Researcher: The target is exosome complex component CSL4: MAPPARYCIPGERLCSTEEATAGSGTYTRHGFIFSSLAGCLERKNEDNELPVVSVVRDSESQLLPNVGAVVTCKVCSINSRFAKVHILYVGSTPLKSTFRGTIRREDIRATEKDKVEVYKSFRPSDIVLAKVISLGDAQSNYLLSTAENELGVVVARSEAGVQMVPISWCEMQCPRTHTKEFRKVARVQPQFLQT

The starting antibody Fv, with heavy (HC) and light (LC) chains each numbered sequentially, is: VH: EVTLKESGPALVKPTQTLTLTCTFSGFSLSNSQVAVGWIRQPPGKALEWLANINWKDVKLYNPSLKNRLTISKDTSKNQVVLTMTNMDPVDTATYYCARPPIMWLDVWGQGTMVTVSS VL: DIQMTQSPSSLSASVGDRVTITCLASEDILGFLAWYQQKPGKAPKLLIYAAAILQSGVPSRFSGSGSGTDYTLTISSLQPEDFATYYCQQHLSRTLTFGGGTKVEIK

Predicted complex (target, then binder):
């Protein structure tokens, strides 16, 4: 019958080097093996050799967007009705895998929704801060909003290929050519990420 | 007002385990979408990122150091703890905790100097 | 990992000079770049995030520009209080990396 799993803490002495060989998540000092991590002790038996002891930290779970989450997105494509995006971050945390999202024209601004034009708000390759309003079908196409003033474009390149500087809520300027372009510009504030 | 403050030993002997605590106020990891991270700076050298932990307990580690680092949090105490095992004199540095609301570090602690010597 | 190469490693300039510091990323970082100022004995202070956006309270003489892999920090008219070390940092990947720093000394 296998012994119960043992959870180790960093710096904990595990056993003698006469009893085992140090594996991953461990280090050896003065004839003893120590845990380098917080995690579960694993022991792998070897034929005619000392067992190998390792400490394995818990598997990292994927952070999923939820309704109300603030996300950072890259615009993939636009048309007159919506922008398609890939979600890169949830809050402060970069995702392992990206998710797909849609910002509908009616979700770009809180006011004057009938006067909103998608291409005056976003362009392909823009980096946009948005909020999840729906998880979509099977979490495969999240619905996003930039209606709040804190949401919108954070990074955009000019037609000259140079990153622009925000000058108002609706315009950014190329620092090289001094031309202005329309964007729905984010007013980023750290407290906005709090509930 | 958002603040962070590092605490821990000023002197650690080689092979010992370093435990640092970041105590913060003005925000919470239980009901926000922010994180707390650790950065170190050897004397006269560049900044080096160590680890982050977010409000959902998602942990990120510097790959070159991940086998020596453990980060954890205690949301009831507004604390984040970094543990680094098997310390070596090359790990002598000032250790900072900082808040990354969207991966840039908008608020930093004052730092704590940790010397590793026999 | 995304390596950040910062140049120059140090420079000397006079009050009033225009100063430019360069940061090169080993791959496209999509404008996910921050600049920090650090004075001796002090913690770093955020100047610019998202490559070009000034943090609140930062004087307008500081500006950031660039795209793709090439980024710059510019101080349009150097002041005595700008005597410091400057670091860039990419914030695109799950591994945060900093440039090697640029020490700005006033003649």
């Amino acid at each position: 019958m296998a012994p119960p799993a043992r959870y180790c803490i960093p710096g904990e002495r595990l056993c003698s080097t006469e009893e085992a060989t140090a594996g991953s998540g461990t280090y050896t000092r003065h004839g003893f093996i120590f845990s380098s991590l917080a995690g579960c002790l694993e022991r792998k038996n070897e034929d005619n050799e000392l067992p190998v002891v390792s400490v394995v930290r818990d598997s990292e779970s994927q952070l999923l967007p939820n309704v109300g989450a603030v996300v950072t997105c890259k615009v993939c494509s636009i048309n007159s009705r919506f922008a398609k995006v890939h979600i890169l971050y949830v809050g402060s945390t970069p995702l392992k895998s990206t998710f797909r999202g849609t910002i509908r024209r009616e979700d770009i601004r809180a006011t004057e929704k009938d006067k909103v034009e998608v291409y005056k708000s976003f362009r392909p390759s823009d980096i946009v801060l948005a909020k999840v309003i729906s998880l979509g079908d099977a979490q495969s196409n999240y619905l996003l909003s930039t209606a709040e003033n804190e949401l919108g474009v954070v990074v955009a390149r000019s037609e000259a290929g140079v990153q622009m500087v925000p000058i108002s809520w609706c315009e950014m300027q190329c620092p090289r050519t001094h031309t202005k372009e329309f964007r729905k510009v984010a007013r980023v504030q750290p407290q906005f990420l709090q509930t | 007002e958002v603040t962070l403050k590092e605490s821990g030993p000023a002197l650690v002997k080689p092979t010992q385990t370093l435990t640092l605590t970041c105590t913060f106020s003005g925000f919470s990891l239980s009901n926000s979408q922010v994180a707390v991270g650790w950065i170190r700076q050897p004397p006269g050298k560049a900044l080096e990122w160590l680890a982050n932990i977010n409000w959902k307990d998602v942990k990120l580690y510097n790959p070159s150091l991940k086998n020596r680092l453990t980060i954890s949090k205690d949301t009831s105490k507004n604390q984040v703890v970094l543990t680094m095992t098997n310390m070596d004199p090359v790990d002598t540095a000032t250790y900072y905790c900082a808040r990354p609301p969207i991966m840039w570090l908008d608020v930093w602690g004052q730092g704590t100097m940790v010397t590793v010597s026999s | 990992d995304i390596q950040m190469t910062q140049s120059p490693s140090s420079l000397s300039a006079s009050v009033g000079d225009r100063v430019t510091i360069t940061c090169l990323a080993s791959e496209d970082i999509l404008g996910f770049l921050a600049w920090y100022q650090q004075k001796p004995g002090k913690a770093p202070k955020l100047l610019i995030y998202a490559a070009a956006i000034l943090q609140s309270g930062v004087p307008s003489r500081f500006s950031g520009s660039g795209s793709g892999t090439d980024y710059t920090l510019t101080i349009s008219s150097l002041q005595p209080e700008d005597f410091a070390t400057y670091y860039c940092q990419q914030h695109l990947s799950r591994t945060l990396t900093f440039g090697g720093g640029t020490k700005v000394e006033i003649k």

Modeller: All structures and binding effects here are computed predictions, not measurements.

Researcher: What does HC Arg99→Ser + LC Ala51→Lys + LC Arg94→Lys do?

Modeller: It is predicted to destabilize the complex greatly. LC Arg94 originally forms a salt bridge with target Glu60 and hydrogen-bonds to target Pro94's backbone, while the other two only graze CSL4. The variant has no reliable modelled placement, so the cause is unclear.

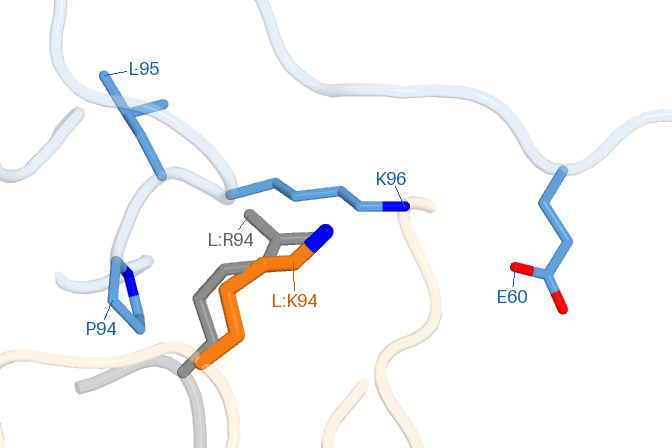
LC Arg94→Lys, old side chain gray and new orange, with target Glu60, Pro94 and Lys96 in blue. The close-ups each come from a single predicted structure, whose polar contacts are dashed; a bond that most other predictions lack is treated as absent in the text.

Researcher: And HC Gln33→Phe + HC Asp106→Lys, on the starting design?

Modeller: Predicted binding is sharply reduced, again without a dependable structure. HC Asp106 hardly meets the target, but HC Gln33 hydrogen-bonds to target Val70's backbone. Phenylalanine cannot do that, though the charge reversal may also matter.

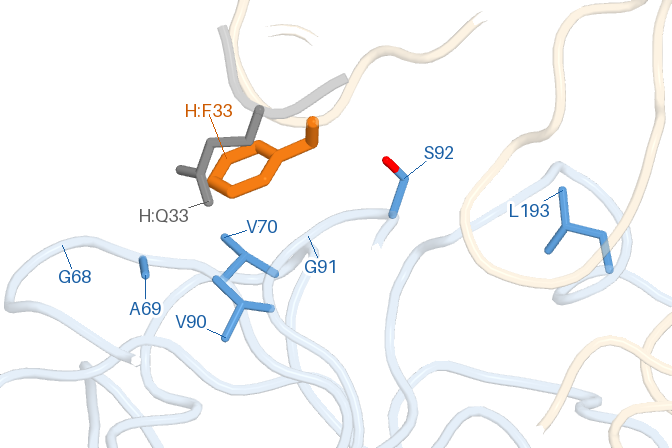
HC Gln33→Phe with target Ala69, Val70 and Ser92.

Researcher: What about HC Val58→Ile + HC Pro100→Lys?

Modeller: Predicted binding is improved, making this the current lead. The longer HC Ile58 rests against target Glu60, Ser61 and Leu63, which valine only brushes, and HC Lys100 hydrogen-bonds to target Ser92's backbone. Either could explain the gain.

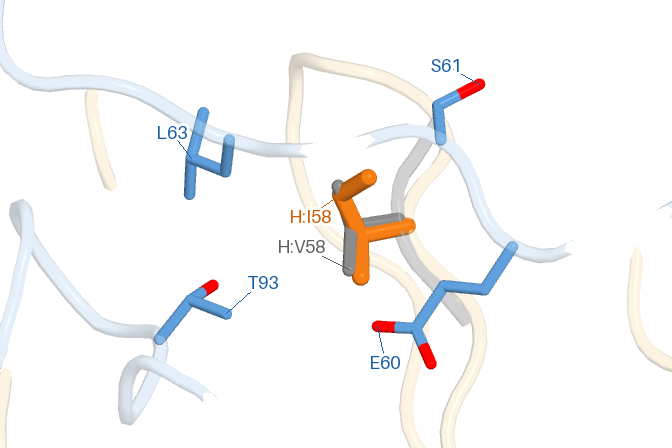
HC Val58→Ile with target Glu60, Ser61 and Leu63.

Researcher: Next, LC Ala50→Trp + LC Ala52→Leu + LC Leu96→Gln?

Modeller: This is predicted to stabilize the complex, and all three edits carry forward. LC Trp50 keeps a backbone hydrogen bond to target Gln163 and now covers target Leu129, Val154, Val155 and Val188. LC Leu52 adds target Val165, while LC position 96 has no consistent contact. Burying that hydrophobic patch plausibly outweighs losses elsewhere, including HC Lys100's hydrogen bond.

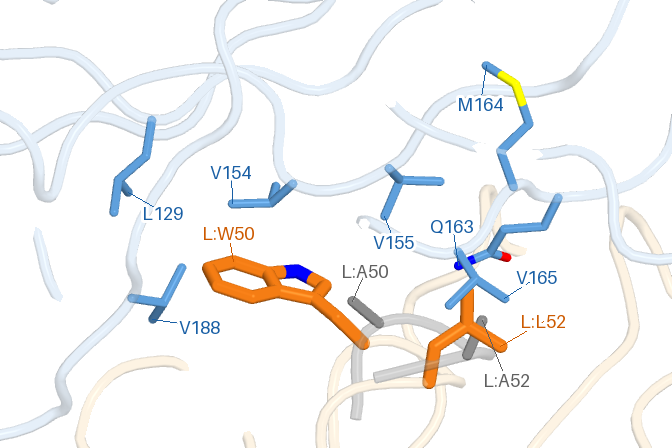
LC Ala50→Trp + LC Ala52→Leu with target Leu129, Val154, Gln163, Val165 and Val188.

Researcher: How does HC Ala35→Lys + LC Leu30→Tyr + LC Ala51→Thr fare?

Modeller: Predicted binding is greatly reduced. The new side chains hydrogen-bond to target Ser92, Lys74 and Gln163, respectively, but HC Gln33 loses its hold on target Ala69 and Val70 and its backbone pairing with Ser92. The added bonds may come at the cost of displacing that HC loop.

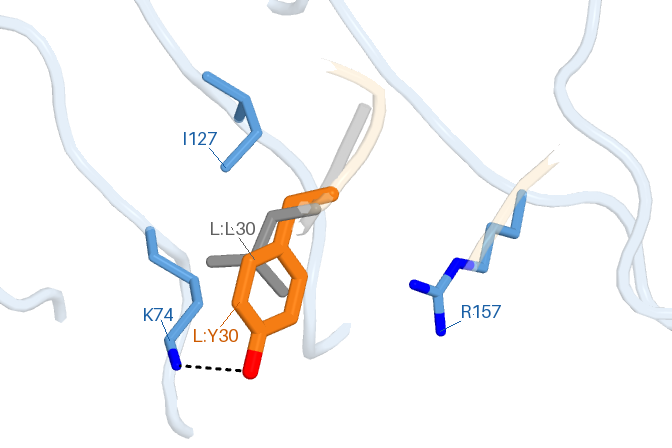
LC Leu30→Tyr with target Lys74 and Ile127.

Researcher: And HC Asn31→Thr + HC Trp55→Tyr?

Modeller: The pair is predicted to destabilize the complex. HC position 31 stays peripheral. HC Trp55 lies against target Leu63 and Val90, whereas the smaller tyrosine only skims Val90, probably leaving nonpolar surface exposed. HC Gln33 also loses hydrogen bonds to target Ser92.

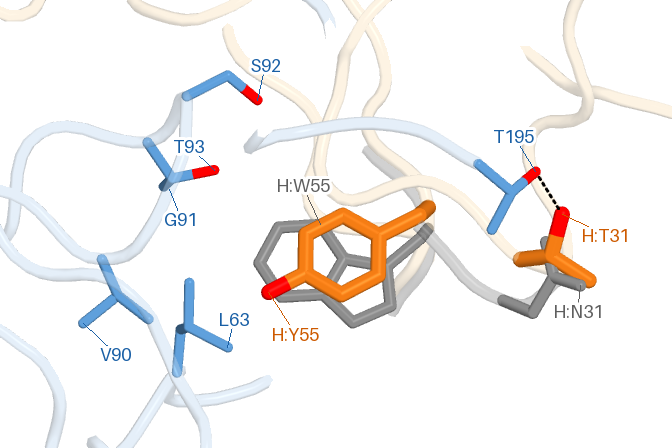
HC Asn31→Thr + HC Trp55→Tyr with target Leu63, Val90 and Thr195.

Researcher: What happens with HC Val34→Gly + LC Ile53→Tyr?

Modeller: Predicted binding is improved, and this variant becomes the current lead. LC Ile53 merely grazes target Val188, but tyrosine contacts target Val154, Pro166 and Val188 and hydrogen-bonds to Val154's backbone. A ring with a polar tip seems to suit that surface. HC Gly34 retains the backbone bond to target Ser92, and HC Pro101 gains one to target Gln194, so both chains may contribute.

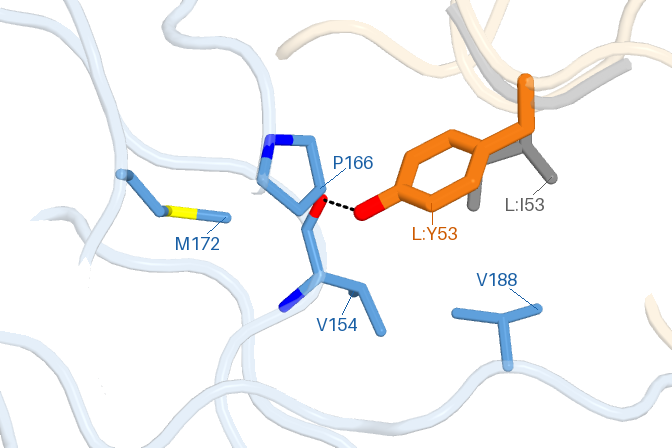
LC Ile53→Tyr with target Val154, Pro166 and Val188.

Researcher: What of HC Ser32→Asp + HC Arg99→Pro + LC Leu52→Gly?

Modeller: Predicted binding is essentially unchanged, so the current lead stays. HC Asp32 touches target Gln194 as serine does, and HC Arg99 has little contact to lose. LC Gly52 gives up leucine's packing against target Gln163 and Val165, suggesting that packing is dispensable.

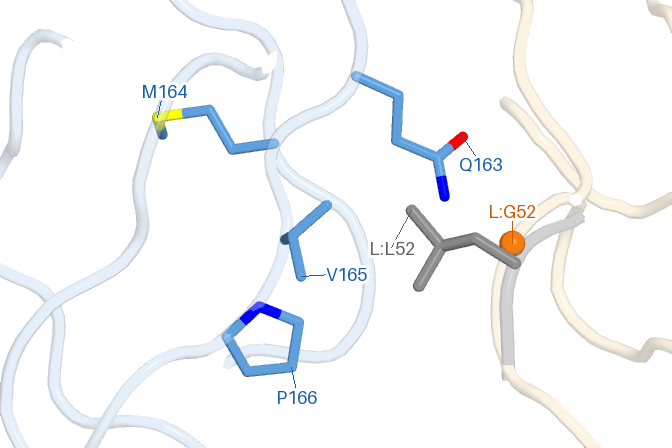
LC Leu52→Gly with target Gln163 and Val165.

Researcher: And HC Phe27→Leu + LC Tyr53→Gln?

Modeller: These edits are predicted to destabilize the complex. HC position 27 has no lasting target contact either way. LC Gln53 loses the hydrogen bond to target Val154 and most of the ring's packing, the likelier cause.

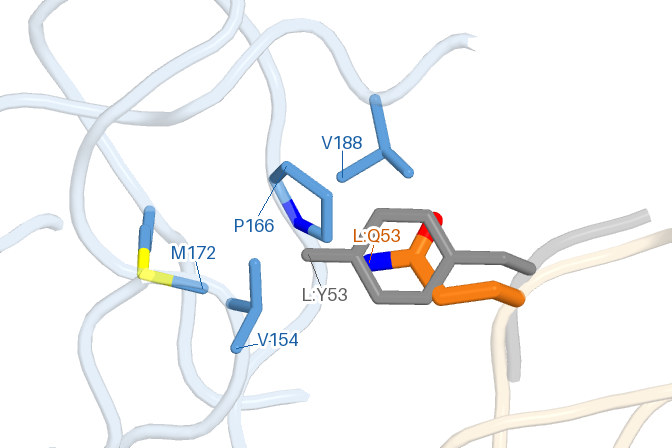
LC Tyr53→Gln with target Val154, Pro166 and Val188.

Researcher: How about HC Lys100→Ile + LC Phe32→Leu?

Modeller: Predicted binding stays about level, and neither edit is kept. HC position 100 remains marginal. LC Leu32 loses phenylalanine's contacts with target Thr72 and Ile127 but retains target Tyr89, which may be enough.

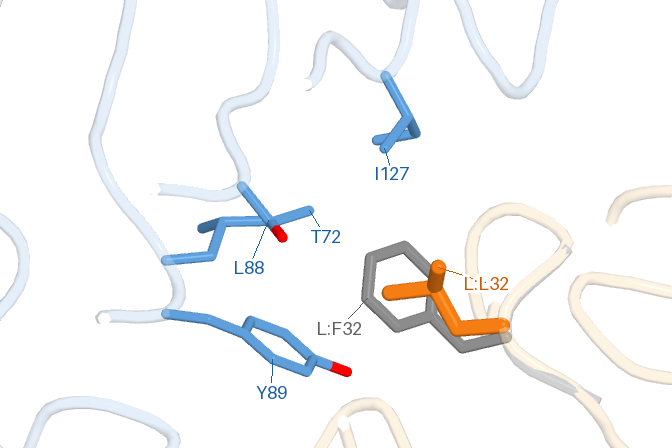
LC Phe32→Leu with target Thr72, Tyr89 and Ile127.

Researcher: Next, HC Ile58→Tyr + LC Tyr49→Trp + LC Leu52→Ser?

Modeller: The current lead stands, with predicted binding roughly unchanged. HC Tyr58 keeps target Leu63 and hydrogen-bonds to target Glu60. Either ring at LC position 49 meets target Val188, and LC Ser52 trades packing for a hydrogen bond to target Gln163. These look like even exchanges.

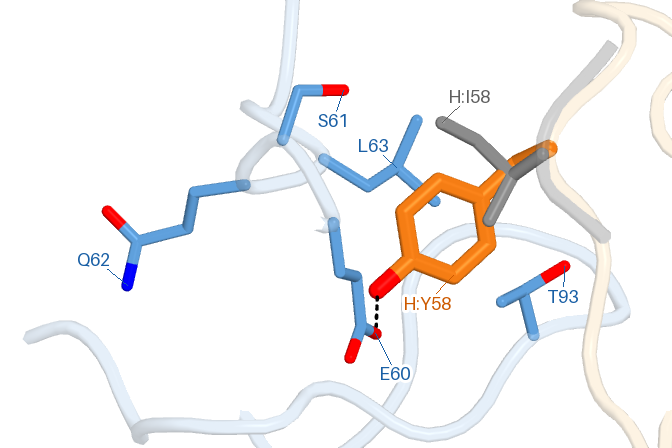
HC Ile58→Tyr with target Glu60, Leu63 and Thr93.

Researcher: What does HC Asn31→Ile + LC Arg94→Leu do?

Modeller: It leaves predicted binding about the same and is not kept. HC position 31 loses only a glancing contact. LC Leu94 gives up the salt bridge to target Glu60 and the hydrogen bond to target Pro94, yet still lies against target Pro94 and Lys96. The charge appears unnecessary.

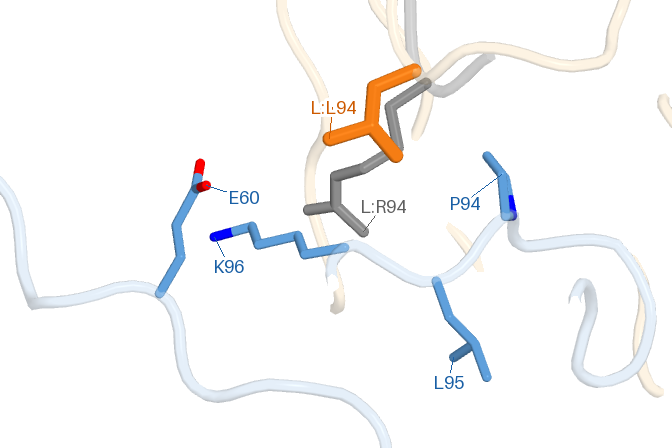
LC Arg94→Leu with target Glu60, Pro94 and Lys96.

Researcher: And HC Asn31→Gln + HC Lys56→Tyr + LC Tyr53→Val?

Modeller: Predicted binding is reduced. HC Gln31 stays peripheral, and HC Tyr56 preserves lysine's contact with target Leu63. LC Val53 keeps none of tyrosine's contacts, presumably being too short to reach.

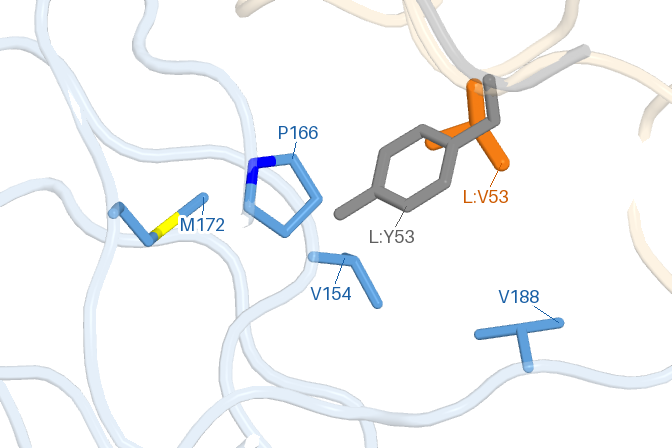
LC Tyr53→Val with target Val154, Pro166 and Val188.

Researcher: What about HC Ile58→Gln + LC Leu52→Trp?

Modeller: This variant is predicted to destabilize the complex. HC Gln58 keeps target Leu63 but loses Ser61, while LC Trp52 keeps target Val165 but loses Gln163. LC Arg94's salt bridge also disappears. Glutamine's polarity or tryptophan's bulk could be responsible.

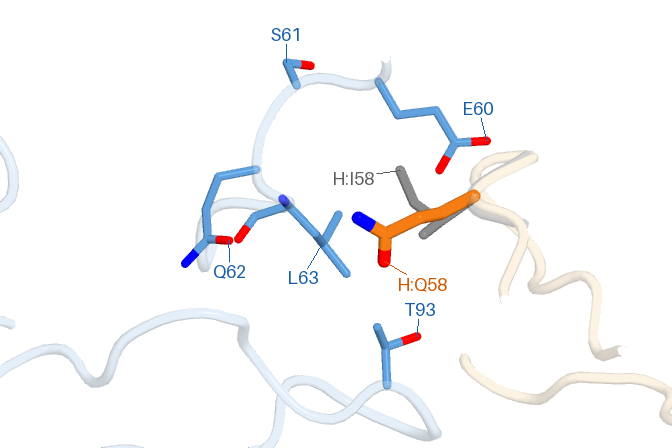
HC Ile58→Gln with target Glu60, Ser61 and Leu63.

Researcher: Which design is best overall?

Modeller: The current lead carries HC Val34→Gly + HC Val58→Ile + HC Pro100→Lys + LC Ala50→Trp + LC Ala52→Leu + LC Ile53→Tyr + LC Leu96→Gln. Its interface is confidently modelled, and predicted binding is greatly improved over the start. Its sequence is: VH: EVTLKESGPALVKPTQTLTLTCTFSGFSLSNSQGAVGWIRQPPGKALEWLANINWKDIKLYNPSLKNRLTISKDTSKNQVVLTMTNMDPVDTATYYCARKPIMWLDVWGQGTMVTVSS VL: DIQMTQSPSSLSASVGDRVTITCLASEDILGFLAWYQQKPGKAPKLLIYWALYLQSGVPSRFSGSGSGTDYTLTISSLQPEDFATYYCQQHLSRTQTFGGGTKVEIK

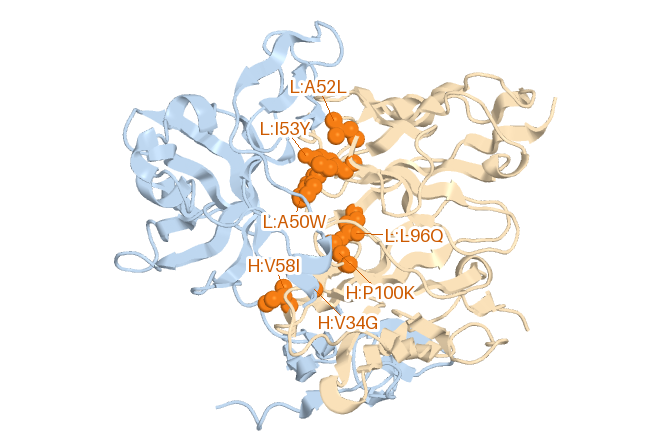
The final complex, with the target pale blue, the binder pale orange and changed side chains as orange spheres.

Researcher: What does this target want from a binder?

Modeller: The predictions favor large aromatics over the hydrophobic patch around target Val154 and Val188: tryptophan at LC 50 and tyrosine at LC 53, whose hydroxyl can reach the target backbone. Near target Leu63 and Val90, they favor HC Trp55 and a sizeable, mostly nonpolar residue at HC 58. They also favor preserving the hydrogen bonds from HC 33–35 to target Val70 and Ser92.

LC 32 and LC 94 appear to tolerate leucine, and LC 52 small residues. The predictions argue against glutamine or valine at LC 53 and, less certainly, added bulk at HC 33, HC 35 or LC 51, or tryptophan at LC 52. Every variant combines edits, so each of these preferences is an inference.